The target is a phosphotransferase from Bacillus.

Target sequence: IIHRDMHLSNVIFKYNEFQGFIDFELLERNVRVFDLCYCCTSILSELYSDEELRRKWQHIISKIFEGYNKQNILMKEELQSIWYVMLSIQVIFITYFVQLKDLLKLNEEMFFWIFANKETIEELIESSVQI

Starting antibody Fv, numbered sequentially along each chain: VH: EVHLQQSGPELVKPGASVKMSCKTSGYNFDRFSMHWMKQSHGKSLEWIGGIGLIYDKITYNQKFKVRATLTVGRSSSTAYMDLRSLTSEDSAVYYCVRTGEGSGLGLAVWGAGTTVTVSS VL: DIVLTQSPGSLTVSLGQRATISCRASESLDNYPGSYVHWYQQKPGQSPKLLIYRASNLEFGIPARFNGSGSGTDFALTINPVEADDVATYFCQQSHLRRVTFGGGTKLEIK

Predicted structure:
């Protein structure tokens, strides 16, 4: 868990370099959705161990999206992409941790859990930003 | 300002169908879910169903699922409810209702209602 | 479906006094950060008006004399002090797990 936080810092640093270069509105929108999803998946890695903690995660992410949307209105296309971006982040970490069996297993399990829970995640996001 | 304009009163015979409309203005139609409520005279409210426009998800109360159909016209920012096989028990006021931002399905914006009267 | 039982069915109070309306759910509505229970006021010939959302949050434009409380299966709307304009029927509503049901209503009258 702590080990993932160190590795996630390395990923953010790489993208931080890329962001200083992006001026297009579409790319900027993709970056902010990525940041939100990265935060959400990082929290899930800390809360993945059992069903009760995963229910707590669902509430936490709904508060994150509610809070962000109040300050910066999320576009419909951005909201529709969230589930896919979460999965993409898991693919990145699966690839990154290919040599670290425990972290690889965790990120694979998170990928499939997110995949299986599309409807739940989309319902939480929808409730958080529209009601 | 947010406004929900519901269609006028309906007088129909048993067995008929009615299609009600709810024209919206003053907000982004595609960002909010729209819900429909039934209220018989002097009674409480019953939820018929709702339609979420971000993910195009429709959810029905099982009591109404066989007889009710929710649709939208996105270009006209209008929600519709078709209610079929009407009986005298369907005589009621029907509301379209938009949820409030951040309210957890709190029902913040109500139309004025469409009165449906089913008589022979 | 989650059944909401309101009590009392009608309530008569004097101006300036406290009115308390109870709403009991057939199963726990506990959720983080609060229960998805909402309160409405409806005057004759009018649409319902949202007063309280998510158990205890006051809707914009609603006077602070309206207060919601409760958790688990037991929720209450308190009006203090009661004013003449508060004569109406009050409903609780839940949206737990995206399913919606309403209580039977409570009529508030002034002596």
């Amino acid at each position: 868990i702590i080990h993932r936080d160190m590795h996630l810092s390395n990923v953010i640093f790489k993208y931080n370099e890329f962001q200083g270069f992006i001026d297009f509105e579409l790319l900027e929108r993709n970056v902010r959705v990525f940041d939100l999803c990265y935060c959400c998946t990082s929290i899930l890695s800390e809360l993945y161990s059992d069903e009760e903690l995963r229910r707590k995660w669902q509430h936490i992410i709904s508060k994150i999206f509610e809070g962000y949307n109040k300050q910066n209105i999320l576009m419909k296309e951005e909201l529709q992409s969230i589930w896919y971006v979460m999965l993409s982040i898991q693919v990145i970490f699966i690839t990154y941790f290919v040599q670290l069996k425990d972290l690889l297993k965790l990120n694979e399990e998170m990928f499939f859990w997110i995949f299986a829970n599309k409807e739940t995640i989309e319902e939480l996001i929808e409730s958080s930003v529209q009601i | 300002e947010v406004h929900l304009q519901q269609s006028g009163p309906e007088l129909v015979k048993p067995g008929a169908s009615v299609k009600m409309s709810c024209k919206t203005s003053g907000y982004n139609f595609d960002r909010f879910s729209m819900h429909w409520m039934k209220q018989s005279h002097g009674k409480s409210l019953e939820w018929i169903g709702g339609i979420g426009l971000i993910y195009d998800k429709i959810t029905y109360n099982q009591k109404f699922k066989v007889r009710a159909t929710l649709t939208v016209g996105r270009s006209s920012s209008t929600a519709y409810m078709d209610l079929r096989s009407l009986t005298s028990e369907d005589s009621a006021v029907y509301y379209c209702v938009r949820t409030g931002e951040g309210s957890g399905l709190g029902l913040a914006v109500w139309g004025a209602g469409t009165t449906v009267t089913v008589s022979s | 479906d989650i059944v909401l039982t309101q009590s009392p069915g009608s309530l008569t109070v004097s101006l300036g006094q406290r009115a308390t309306i109870s709403c009991r759910a057939s199963e726990s509505l506990d959720n983080y950060p609060g229960s998805y229970v909402h309160w409405y006021q409806q005057k004759p010939g009018q649409s319902p008006k949202l007063l309280i959302y998510r158990a205890s949050n006051l809707e914009f434009g609603i006077p602070a004399r309206f207060n919601g409380s409760g958790s688990g299966t037991d929720f209450a709307l308190t009006i203090n002090p009661v004013e003449a304009d508060d004569v109406a029927t009050y409903f609780c509503q839940q949206s737990h797990l995206r399913r919606v049901t309403f209580g039977g209503g409570t009529k508030l009258e002034i002596k």

Every structure here, like every gain, loss or tie, was computed rather than measured.

## Variant 1: heavy 31

Heavy R31->H underperformed the starting design in silico. In CDR-H1, the arginine had hydrogen-bonded to target N69 and to the backbone of target L74. The histidine variant could not be placed reliably, but a shorter, mostly neutral side chain would plausibly struggle to reach those partners. The starting design remained the current lead.

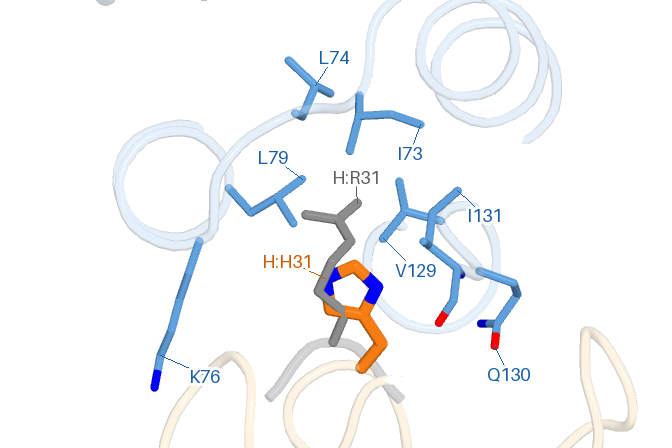
Heavy R31->H near target L74 and V129, with the old side chain gray, the new one orange and target residues blue. Only one of the repeated predictions is pictured each time, with dashes for its possible hydrogen bonds; the text counts only contacts that most of the models share.

## Variant 2: heavy 103

Heavy S103->K was predicted to leave binding about the same. Neither serine nor lysine made a lasting contact from this CDR-H3 position, so the added charge apparently found no partner. Elsewhere, light R98 lost its salt bridge to target E126. The edit was not kept.

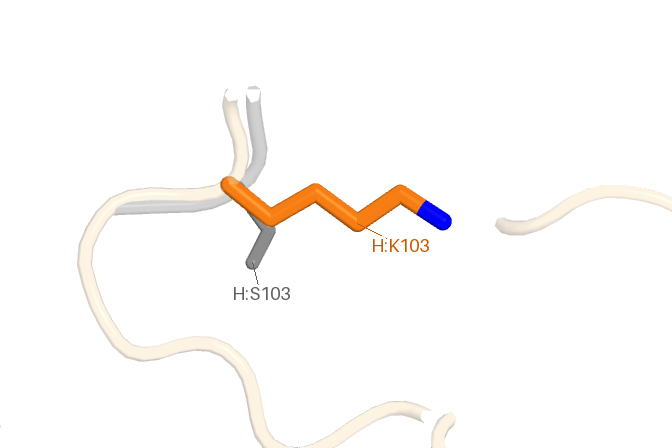
Heavy S103->K, with the old binder laid onto the new pose and no target residue close enough to draw.

## Variant 3: heavy 55

Heavy Y55->L was expected to reduce affinity sharply and was discarded. The CDR-H2 tyrosine had rested against target L79, Q80, E122 and E126, all helical residues, and hydrogen-bonded to the L79 backbone. Leucine gave no trustworthy pose. It retained hydrophobicity but gave up both ring and hydroxyl, and either loss might have mattered.

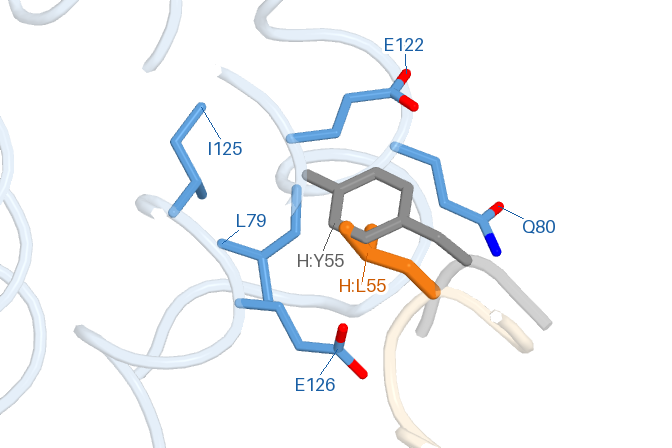
Heavy Y55->L among target L79, Q80, E122, I125 and E126.

## Variant 4: heavy 55

With heavy Y55->I, the design was far inferior to the current lead by the score, and tyrosine stayed. The binding mode was again too uncertain to read contacts from. Since isoleucine branches closer to the backbone than leucine yet fared similarly, the trouble probably lay in something both lacked, such as a broad, flat face to span target L79 and E126.

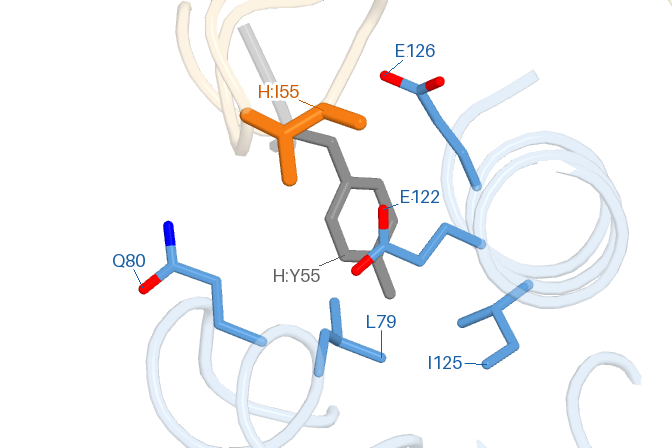
Heavy Y55->I laid onto the earlier design's pose, beside target L79, Q80, E122 and E126.

## Variant 5: light 32

Light Y32->S was predicted to boost binding. In CDR-L1, the tyrosine had simply leaned on target H59. Serine lay against both target Q58 and H59 and hydrogen-bonded to the target backbone at R55 and H59, while neighbouring light P33 picked up contact with target S62. The small polar side chain seemed to let the loop settle closer to this helix. This variant became the current lead.

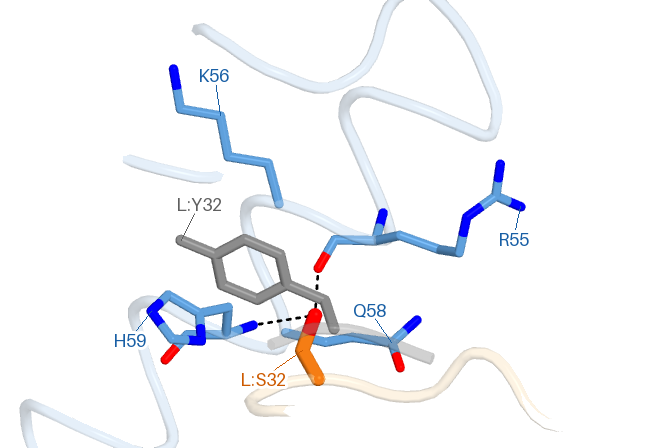
Light Y32->S near target R55, Q58 and H59, with the old binder laid onto the new pose.

## Variant 6: heavy 31

Heavy R31->E was expected to hurt badly and was dropped. In the current lead, arginine hydrogen-bonded to target N69 and the backbones of target L74 and V129; with glutamate, no dependable pose emerged. A carboxylate cannot donate hydrogen bonds to backbone carbonyls. Taken with the histidine result, this suggested a need for a long, positively charged donor.

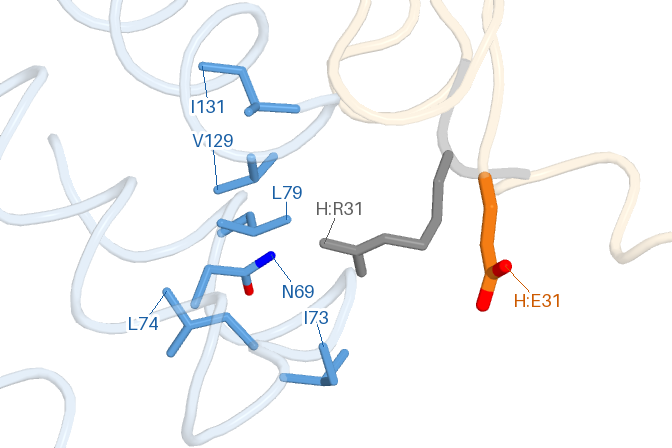
Heavy R31->E with target N69, L74 and V129.

## Variant 7: heavy 55

Heavy Y55->K underperformed the current lead by a wide margin in silico and was not retained. Lysine might in principle have paired with target E122 or E126, which the tyrosine lay against, but the complex could not be modelled with confidence. The site appeared to value a ring's packing surface above a complementary charge.

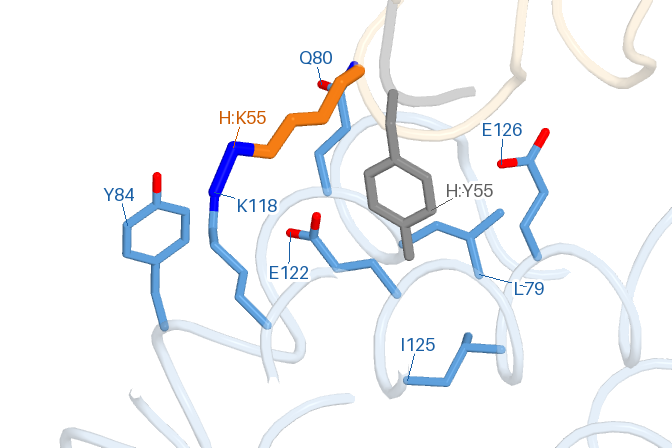
Heavy Y55->K amid target L79, Q80, E122 and E126.

## Variant 8: heavy 55, 101 and 104

Heavy Y55->F + heavy E101->N + heavy G104->F was expected to enhance affinity. Heavy F55 gave up the hydrogen bond to target L79, but kept the tyrosine's packing partners and added target I125. That pointed to the ring as the feature leucine, isoleucine and lysine had been missing.

In CDR-H3, heavy E101 had rested on target Q130 and I131, whereas asparagine only grazed Q130. Heavy G104 had merely brushed target S127, whereas phenylalanine covered target E123, L124 and S127, plausibly burying more of that helix. Elsewhere, heavy D56 gained a hydrogen bond to target Q80, and light P33 lost its contact with target S62. No single edit could be credited, and all three passed into the current lead.

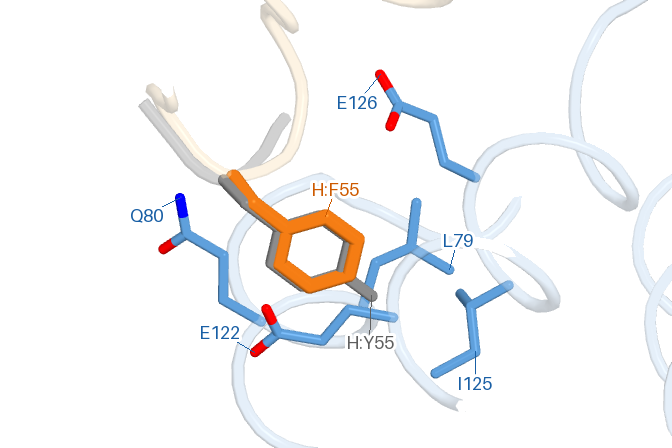
Heavy Y55->F surrounded by target L79, Q80, E122, I125 and E126.

## Variant 9: heavy 99

Heavy T99->V outperformed the current lead in silico and was carried forward. The edit exchanged a hydroxyl for a methyl group in CDR-H3 with little change in shape. Both residues made only glancing contact with target Q130, so the contacts did not explain the gain.

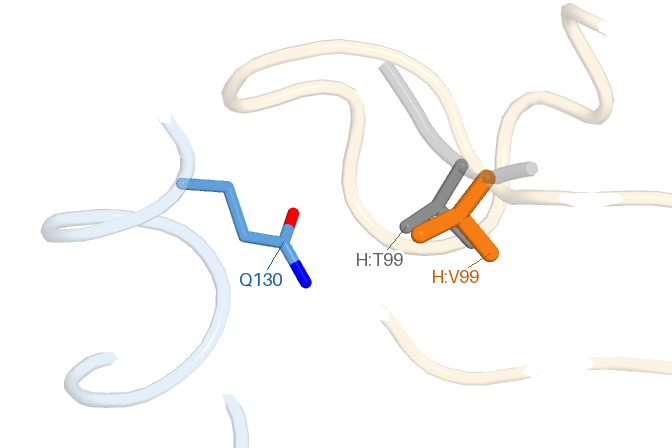
Heavy T99->V beside target Q130.

## Variant 10: light 98

Light R98->W came out about level with the current lead by the score. The CDR-L3 arginine had lain against target E123 and formed a salt bridge with target E126, while tryptophan only skimmed both. The backbone of heavy G102 gained a hydrogen bond to target Q130, which may have offset the loss. Arginine was retained, though its salt bridge looked dispensable.

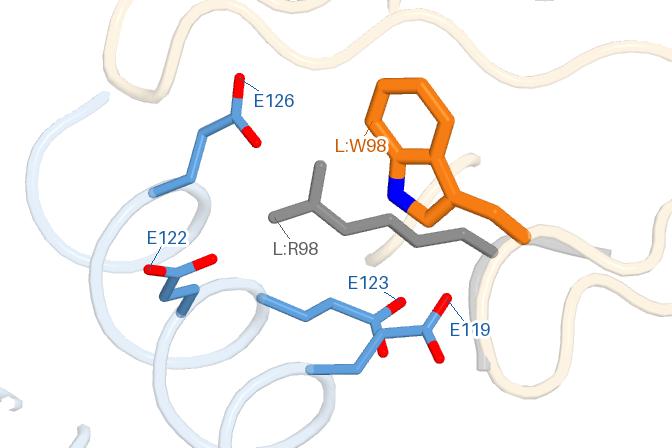
Light R98->W near target E119, E122, E123 and E126.

## Variant 11: heavy 32 and 101, light 32

Heavy F32->Y + heavy N101->G + light S32->Y was predicted to diminish binding, and none of the edits was kept. In CDR-H1, heavy Y32 sat against target Q130 as the phenylalanine had. Heavy G101 grazed target Q130, where asparagine had also brushed target I131. Light S32, by now only in faint contact with target R55 and Q58, gave way to a ring resting on target R55 and H59.

Meanwhile light R98 gained a salt bridge to target E123, and heavy F104 lost its packing against that residue. The restored light-chain tyrosine was a reasonable suspect given variant 5, but this combination could not assign the blame.

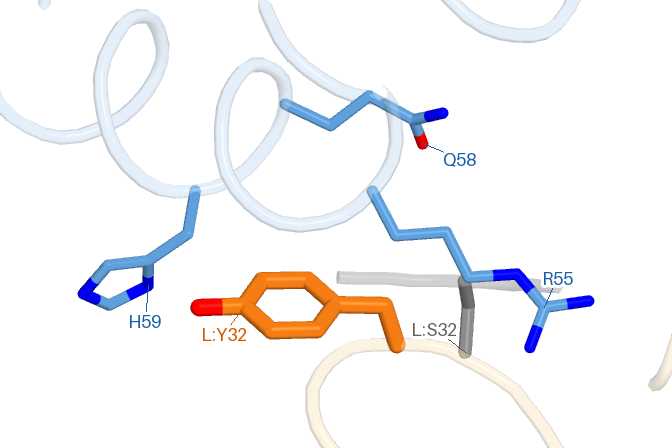
Light S32->Y with target R55, Q58 and H59.

## Variant 12: heavy 101

On its own, heavy N101->G was expected neither to help nor to hurt. Asparagine's marginal contacts with target Q130 and I131 became equally marginal ones with target S127 and Q130, and heavy G102 formed a backbone-to-backbone hydrogen bond with target S127. The loss in variant 11 therefore probably arose from the other edits or from the combination. Asparagine stayed.

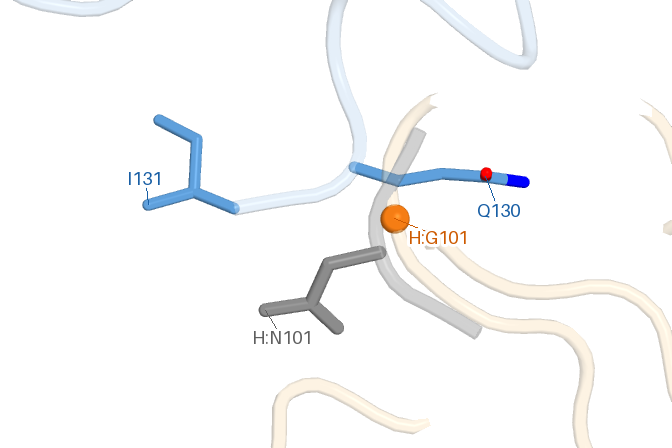
Heavy N101->G next to target Q130 and I131.

## Variant 13: heavy 33

Predicted affinity was essentially unchanged by heavy S33->D. This CDR-H1 serine had hardly reached target Q130; aspartate hydrogen-bonded to it, but also brought a negative charge near target E126. Heavy N101 settled against target I131, and heavy G102 made a main-chain hydrogen bond with the backbone of target Q130. Repulsion may have cancelled these gains, and the edit was left out.

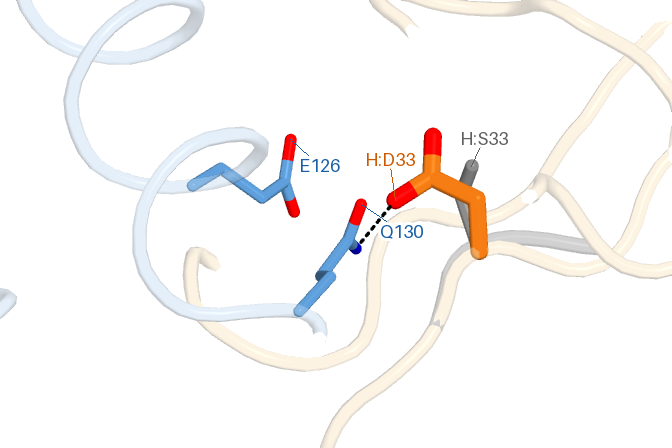
Heavy S33->D near target E126 and Q130.

## Variant 14: heavy 99

Heavy V99->P roughly matched the current lead in silico and was not adopted. Proline lost valine's faint contact with target Q130, while the heavy G102 backbone gained a hydrogen bond to that residue. With proline matching valine and valine ahead of threonine, a nonpolar residue may have suited the base of this loop regardless of direct contact.

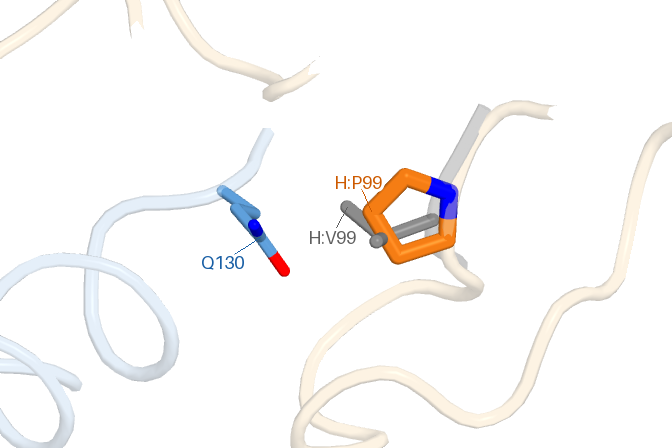
Heavy V99->P beside target Q130.

## The resulting design

The best design was variant 9, carrying heavy Y55->F + heavy T99->V + heavy E101->N + heavy G104->F + light Y32->S. It was far superior to the start by the score, although its interface was modelled with only moderate confidence.

Final sequence: VH: EVHLQQSGPELVKPGASVKMSCKTSGYNFDRFSMHWMKQSHGKSLEWIGGIGLIFDKITYNQKFKVRATLTVGRSSSTAYMDLRSLTSEDSAVYYCVRVGNGSFLGLAVWGAGTTVTVSS VL: DIVLTQSPGSLTVSLGQRATISCRASESLDNSPGSYVHWYQQKPGQSPKLLIYRASNLEFGIPARFNGSGSGTDFALTINPVEADDVATYFCQQSHLRRVTFGGGTKLEIK

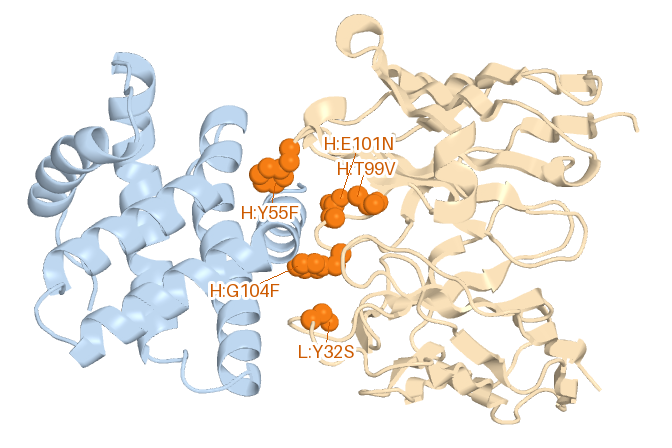
The whole final complex, with the target pale blue, the binder pale orange and side chains that differ from the start as orange spheres.

## What the target wants

The predictions most clearly favored an aromatic ring at heavy 55, against target L79, Q80, E122, I125 and E126, and arginine at heavy 31, donating hydrogen bonds to the target backbone at L74 and V129. They also preferred a small polar serine to tyrosine at light 32, and valine or proline at heavy 99. Phenylalanine at heavy 104 added packing on target E123, L124 and S127, though it was never tested alone.

The rest of CDR-H2 supported the modelled interface without being varied. Heavy L53 and I54 made backbone hydrogen bonds, heavy I54 also lay against target L79 and E126, and heavy D56 and K57 formed salt bridges with target K76 and E119, respectively.

The predictions argued against aliphatic residues or lysine at heavy 55, and against histidine or glutamate at heavy 31. The single edits at heavy 33, 101 and 103 and light 98 were tolerated without benefit, even where they brought new hydrogen bonds.